# An antibody Fv against a bacterial DUF2190 protein

The starting design was an antibody Fv that met its target, a bacterial DUF2190 domain-containing protein, mainly through CDR-H2 and CDR-L1. No binding was measured: all structures and outcomes here are computed predictions.

Target: MTMRTISKSRRAGGPIPPYRIVKPGAVEGQVVLAAAPTDALKGTTGQLGVSSGERVDVDLGGIPEVELGGTVANGDPLTSDASGKAVKAQPVAGANVRIIGFADAAGTNGTVINYIFAPGVMQG

Starting design: VH: EVQLVQSGAEVKKPGESLKISCKGSGYTFSSSDLGWVRQMPGKGLEWMGDIEVDFDFTYYSEKFKVQVTISADKSISTAYLQWSSLKASDTAMYYCARHYLGLSSGLAYWGQGTLVTVSS VL: DIVMTQTPLSLSVTPGQPASISCRSSQSLGPYIPNIYLHWYLQKPGQSPQLLIYEASNLFEGVPDRFSGSGSGTDFTLKISRVEAEDVGVYYCMQGGQFPPTFGQGTKVEIK

Backbone model:
Amino acid sequence: MTMRTISKSRRAGGPIPPYRIVKPGAVEGQVVLAAAPTDALKGTTGQLGVSSGERVDVDLGGIPEVELGGTVANGDPLTSDASGKAVKAQPVAGANVRIIGFADAAGTNGTVINYIFAPGVMQG
Amino acid sequence: EVQLVQSGAEVKKPGESLKISCKGSGYTFSSSDLGWVRQMPGKGLEWMGDIEVDFDFTYYSEKFKVQVTISADKSISTAYLQWSSLKASDTAMYYCARHYLGLSSGLAYWGQGTLVTVSS
Amino acid sequence: DIVMTQTPLSLSVTPGQPASISCRSSQSLGPYIPNIYLHWYLQKPGQSPQLLIYEASNLFEGVPDRFSGSGSGTDFTLKISRVEAEDVGVYYCMQGGQFPPTFGQGTKVEIK
Repeated sequence: MTMRTISKSRRAGGPIPPYRIVKPGAVEGQVVLAAAPTDALKGTTGQLGVSSGERVDVDLGGIPEVELGGTVANGDPLTSDASGKAVKAQPVAGANVRIIGFADAAGTNGTVINYIFAPGVMQG
Repeated sequence: EVQLVQSGAEVKKPGESLKISCKGSGYTFSSSDLGWVRQMPGKGLEWMGDIEVDFDFTYYSEKFKVQVTISADKSISTAYLQWSSLKASDTAMYYCARHYLGLSSGLAYWGQGTLVTVSS
Repeated sequence: DIVMTQTPLSLSVTPGQPASISCRSSQSLGPYIPNIYLHWYLQKPGQSPQLLIYEASNLFEGVPDRFSGSGSGTDFTLKISRVEAEDVGVYYCMQGGQFPPTFGQGTKVEIK
């Protein structure tokens, strides 16, 4: 299947591994590795990691790829763990979590899967 | 069998540099995440930092961020903890440990520790 | 930083009796995801730490089933159903879900 994504080049404000969720950095146009489910999840990086200061392509739409930090089922809403890996969003009652989208496959920790890009806020 | 073998005990003076090592075997070293943990004499455990070896991506405790450098050499399956200038307060046991699945998972496999003694 | 507070700091147990160690976090662990990155370690005298329980309640391979973990939110418990002489040492909880990872101060378990 041919995958389609919308990508924009950004400047890395720190090292960013492949297939990770990113958030806005300290300066305009910069991204850094996402570190929490409450971060402003902006997109995901592709198969090449980058060093601080390098340009990185960030997938901002379509059906991109992400590395999992835990077990997900197909269709699960996805948020970021402390390493910018995707984990199932499951907020407790009344809590708000940021999501990057929804899993397009099942997988386990360390697996790279496709997901449907749909950033937002999910309340428990 | 997963094993982490650390370099031997060190006796140093303040101001000296030091690089201690942690060699992994029995698993794919490059696909692992390793952490460094300090234990001062008679004290508890302190997380110092982690490295995602495959990507050479390091995470540091704010306390240790400017004090040490964490690195790895994938070609010899070895991670390092390095000081440019030791202080007497660096006297401690230093452990390397491998995360079970990822950086948020528990530290499942531990090296034997490296005792570092810094005294004049 | 999330502060992990263990109680008691020291515990003296008659062999064969149960023991319970509490770990409290300064913030809720896992209010947004199903994973609870709370882990328990034992450091026996003169040895490296060893993983006992990962993700609050999962027994690590090779660990005797007399060990169990429970809890959620801010309150977590490690239980030993029947303490044996080999269980002496210092027990640590650790959270790994929020940067930076942090350990509790430790609970020393002794046989009386």

Numbering runs sequentially along each chain. In CDR-H2, heavy E52 formed a salt bridge with target R20, while heavy F55, F57 and Y59 together covered target P15 to P18 and L33. Heavy L101 made a backbone hydrogen bond to target N109. Light P31 to P34 lay along target residues between V87 and V97, with light Y32 also reaching target P37 and T38.

Each candidate was made from, and compared with, the incumbent, the best design up to that point.

## The CDR-L1 contact

The first candidate changed light P to R at position 31 and light Y to M at position 32. Relative to the incumbent, this seemed to strongly disfavor predicted complex formation. The old residues had hydrogen-bonded, backbone to backbone, with target V92 and Q90. Neither replacement could be placed reliably, leaving the cause unclear.

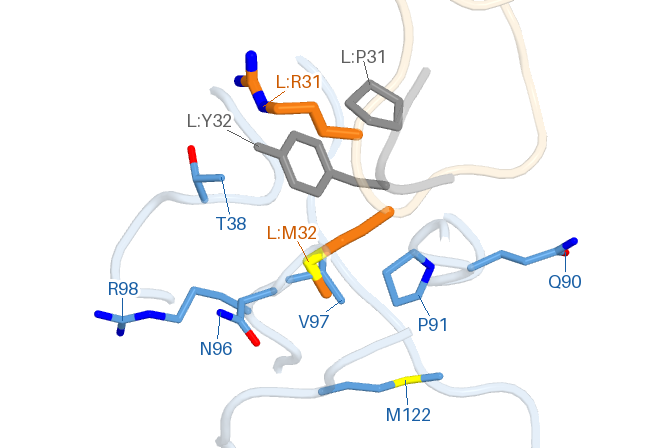
Light P31R and Y32M are overlaid on the earlier pose near target T38, Q90 and V97, with old side chains gray, new ones orange and target residues blue. Here and below, any dashes link polar atoms that lie close in one sampled model; the description keeps to bonds found in a majority of the models.

With light I to T at position 33, the next candidate was predicted to rank alongside the incumbent, which stayed. Threonine, branched like isoleucine but smaller and more polar, still rested on target V87, which may explain the tolerance.

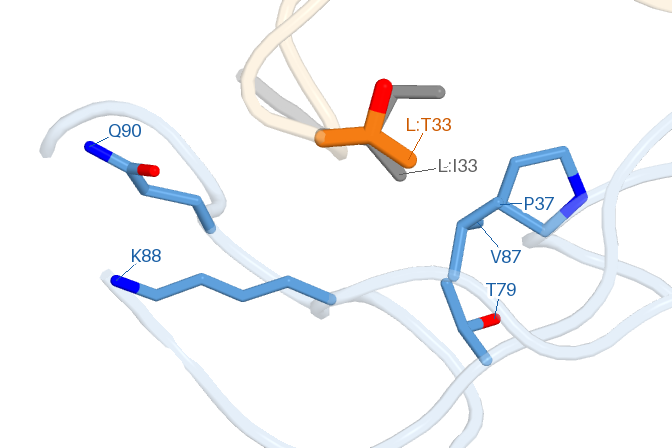
Light I33T is shown with target T79, V87 and K88.

## The heavy-chain loops and CDR-L1

When heavy F to W at position 55 and heavy S to M at position 104 were made, the Fv was predicted to bind far better, and it became the incumbent. The phenylalanine had touched target P18; tryptophan spanned P17 too. Methionine reached target A82, where serine had lacked a steady partner. Heavy Y59 and light F99 also settled against target S83 and A82, respectively. Burying more nonpolar surface plausibly helped, though the credit cannot be divided.

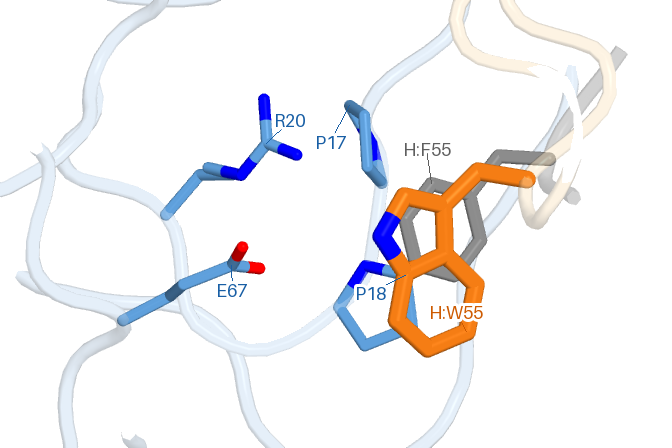
Heavy F55W is shown with target P17, P18, R20 and E67.

Under heavy F to I at position 57 and light Y to I at position 32, modelled binding was severely impaired. Heavy I57 kept target P15 and P17 but lost I16 and L33; light I32 lost target T38, A95 and N96. The smaller side chains apparently could not span what the rings had covered.

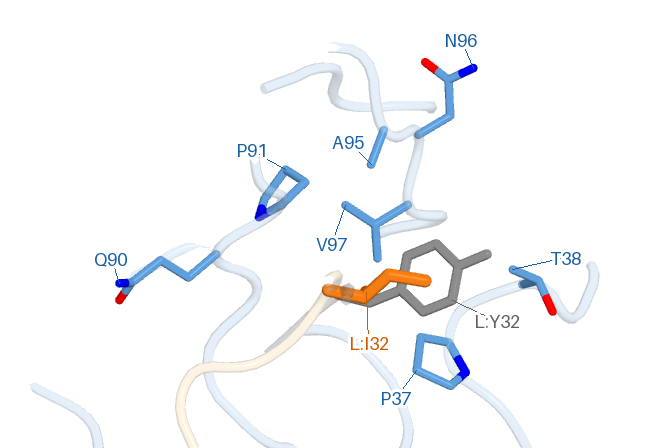
Light Y32I is shown with target P37, T38 and V97.

Heavy S to K at position 31, with light P to Q at position 31, seemed to favor complex formation in the prediction, and both were carried forward. Neither serine nor lysine held a steady target contact, and glutamine kept proline's backbone hydrogen bond with target V92. The contacts did not explain this gain.

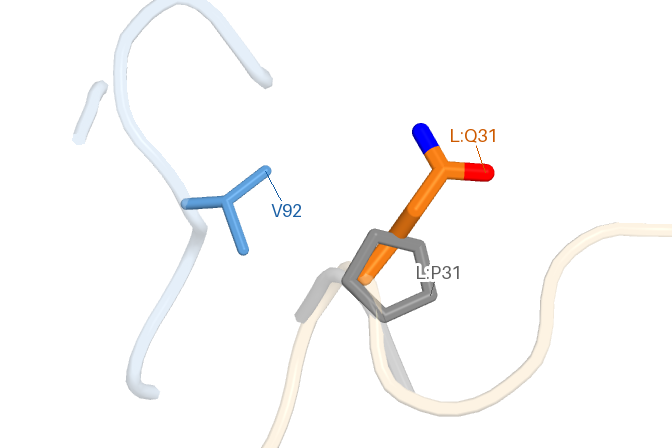
Light P31Q is shown beside target V92.

With light Y to L at position 32, the candidate was expected to rank level with the incumbent, so tyrosine stayed. Leucine gave up target T38, A95 and N96 but kept P37, V97 and the backbone bond to Q90, and added P91. An aromatic ring therefore seemed dispensable here.

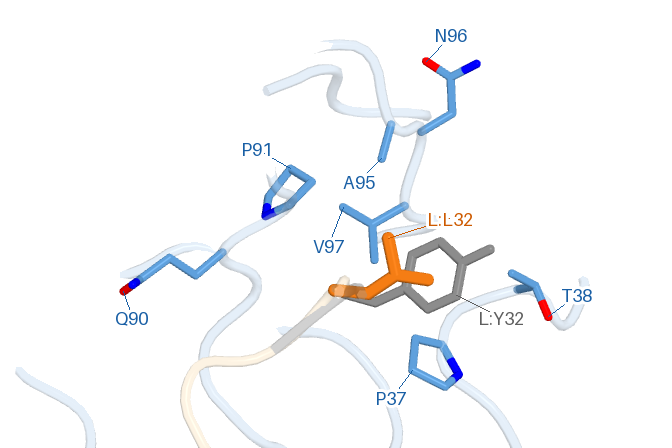
Light Y32L is shown with target P37, P91 and V97.

Once light Y to I at position 32 and light Y to N at position 37 were made, the Fv was predicted to bind far worse. Isoleucine shed the same contacts as leucine without gaining target P91, and asparagine lost a glancing touch on target G69 and V87. Isoleucine's branching near the backbone may fit poorly, but the second substitution could also be responsible.

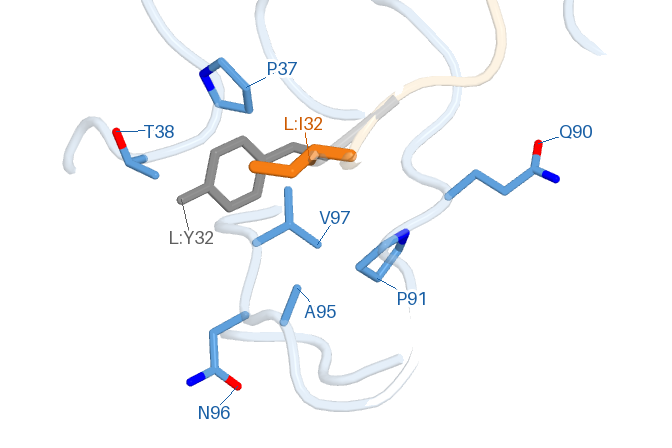
Light Y32I is shown with target P37, Q90, P91 and V97.

## CDR-H2 and CDR-H3

Under heavy W to F at position 55 and heavy M to G at position 104, computed binding was greatly impaired. Phenylalanine still lay against target P18, but glycine had no side chain to offer target A82, and light F99 lost that contact too. This suggested that covering target A82 mattered, although the smaller ring or glycine's flexibility may have contributed.

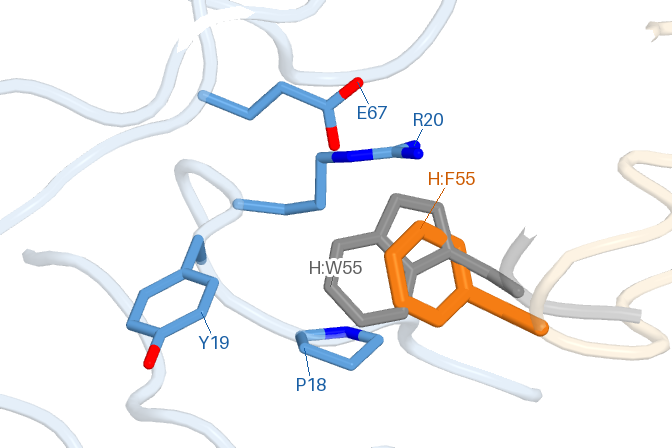
Heavy W55F is shown with target P18, Y19, R20 and E67.

Relative to the incumbent, heavy F to L at position 57 with heavy Y to D at position 59 appeared to strongly disfavor the modelled complex. Leucine retained target P15 and P17, whereas aspartate lost tyrosine's contact with target S83. A short, charged side chain probably made a poor replacement for a broad packing surface.

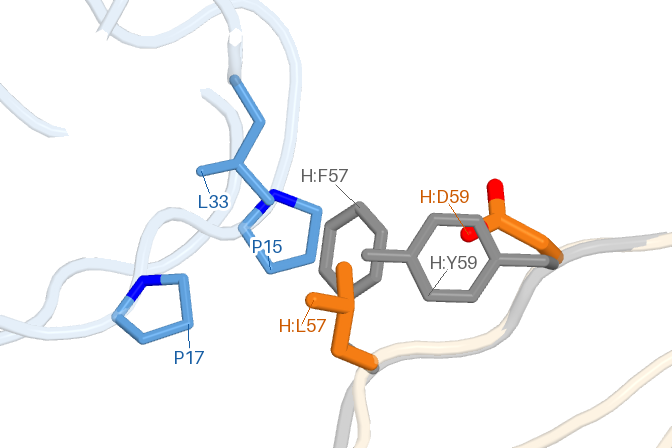
Heavy F57L and Y59D are shown near target P15, P17 and L33, with the old binder overlaid on the new pose.

With heavy E to P at position 52 and heavy L to W at position 101, the candidate was predicted to rank far below the incumbent. Tryptophan kept the backbone hydrogen bond to target N109 and added packing there, but proline removed the salt bridge to target R20. Losing that charge pair, or constraining the backbone, likely outweighed any benefit.

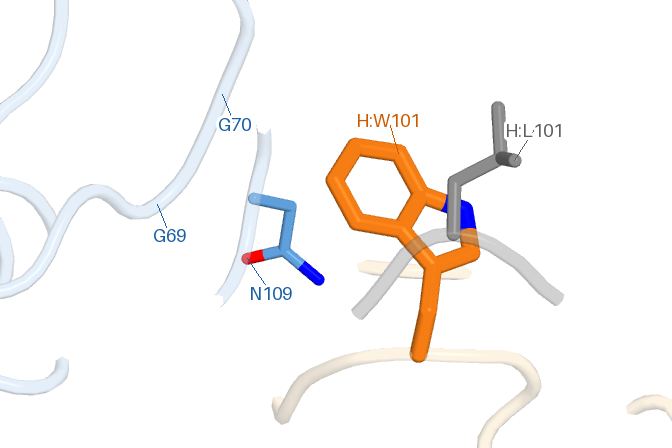
Heavy L101W is shown with target G69, G70 and N109.

## Around target A82, K85 and N109

When heavy D to Y at position 33 was made alone, the Fv was expected to bind much worse. Aspartate had only grazed target K85, while tyrosine hydrogen-bonded to it. Elsewhere, however, heavy L101, light I33 and light F99 lost contacts. The bulky ring may have displaced its neighbors, and a negative charge near the lysine may have been useful. A new hydrogen bond was no guarantee of improvement.

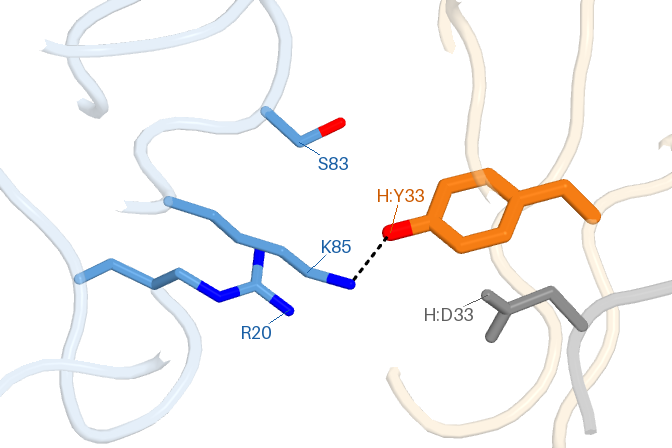
Heavy D33Y is shown with target R20, S83 and K85.

Under light G to R at position 97 and light F to H at position 99, predicted binding was sharply impaired. Both positions met target A82 much as before, so the local contacts offered little explanation. Added charge and polarity may have suited that small nonpolar residue poorly.

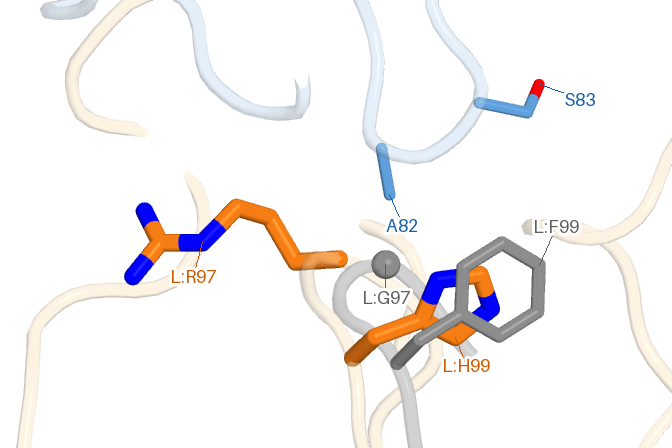
Light G97R and F99H are shown with target A82 and S83.

Heavy D to K at position 54 seemed to favor computed complex formation, giving a new incumbent. Aspartate had lacked a stable partner; the longer lysine donated a hydrogen bond to the backbone of target G110. Reversing the charge near target E67 may also have helped. Heavy L101 lost its bond to target N109, suggesting that it was dispensable.

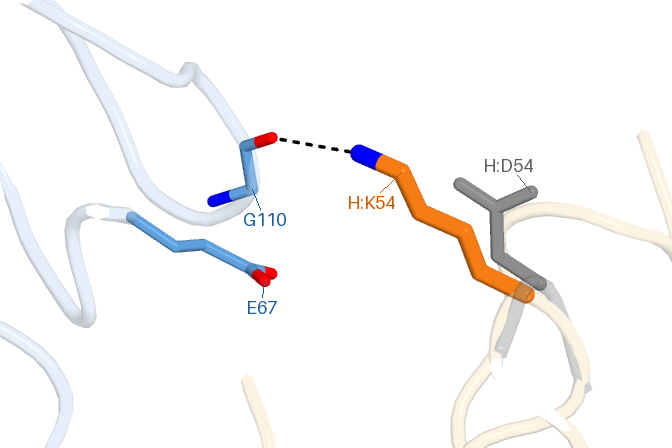
Heavy D54K is shown with target E67 and G110.

With heavy G to D at position 102 and light Y to I at position 32, the candidate was predicted to fall far below the incumbent. Aspartate, like glycine, merely brushed target N109, and now also G69. Isoleucine lost target A95 and N96, CDR-L1 lost its backbone bonds to target Q90 and V92, and heavy E52 lost a salt bridge to target K85. Either substitution could have unsettled the interface.

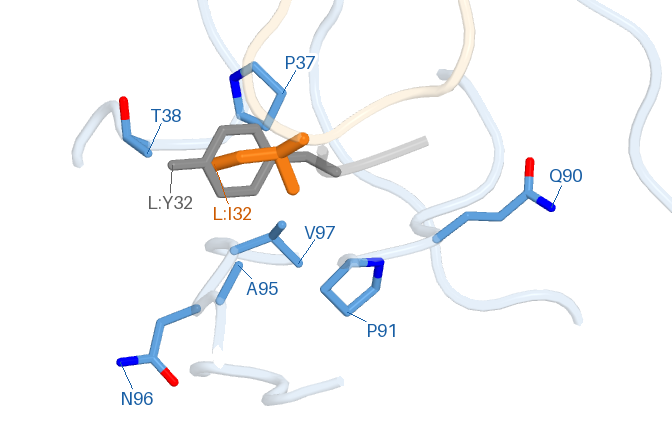
Light Y32I is shown with target P37, T38, Q90 and V97.

## The whole interface

The best design carried heavy K31, K54, W55 and M104 with light Q31, and was predicted to bind far better than the start, with a confidently modelled interface.

Final design: VH: EVQLVQSGAEVKKPGESLKISCKGSGYTFSKSDLGWVRQMPGKGLEWMGDIEVKWDFTYYSEKFKVQVTISADKSISTAYLQWSSLKASDTAMYYCARHYLGLMSGLAYWGQGTLVTVSS VL: DIVMTQTPLSLSVTPGQPASISCRSSQSLGQYIPNIYLHWYLQKPGQSPQLLIYEASNLFEGVPDRFSGSGSGTDFTLKISRVEAEDVGVYYCMQGGQFPPTFGQGTKVEIK

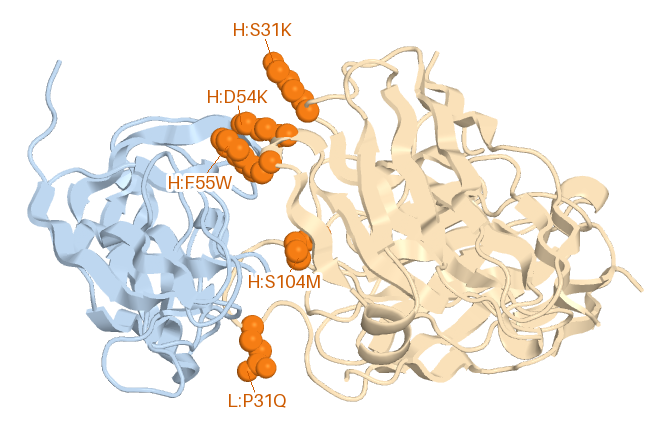
The final complex shows the target in pale blue and the binder in pale orange, with side chains differing from the start as orange spheres.

On the heavy chain, the predictions favored aromatics at 55, 57 and 59, covering the target's proline-rich P15 to Y19 loop, L33 and S83. They favored acids at heavy 52 and 33 near target R20 and K85, and lysine at heavy 54 reaching target G110. Target A82 was best served by nonpolar side chains, heavy M104 and light F99. In CDR-L1, the preferred arrangement paired backbones with target Q90 and V92, with tyrosine or leucine at light 32 and isoleucine or threonine at light 33.

The predictions argued against tyrosine at heavy 33. They also disfavored candidates that shrank the heavy-chain packing residues, removed heavy E52, put polar residues at light 97 and 99, or placed isoleucine at light 32, although those warnings rested on paired substitutions.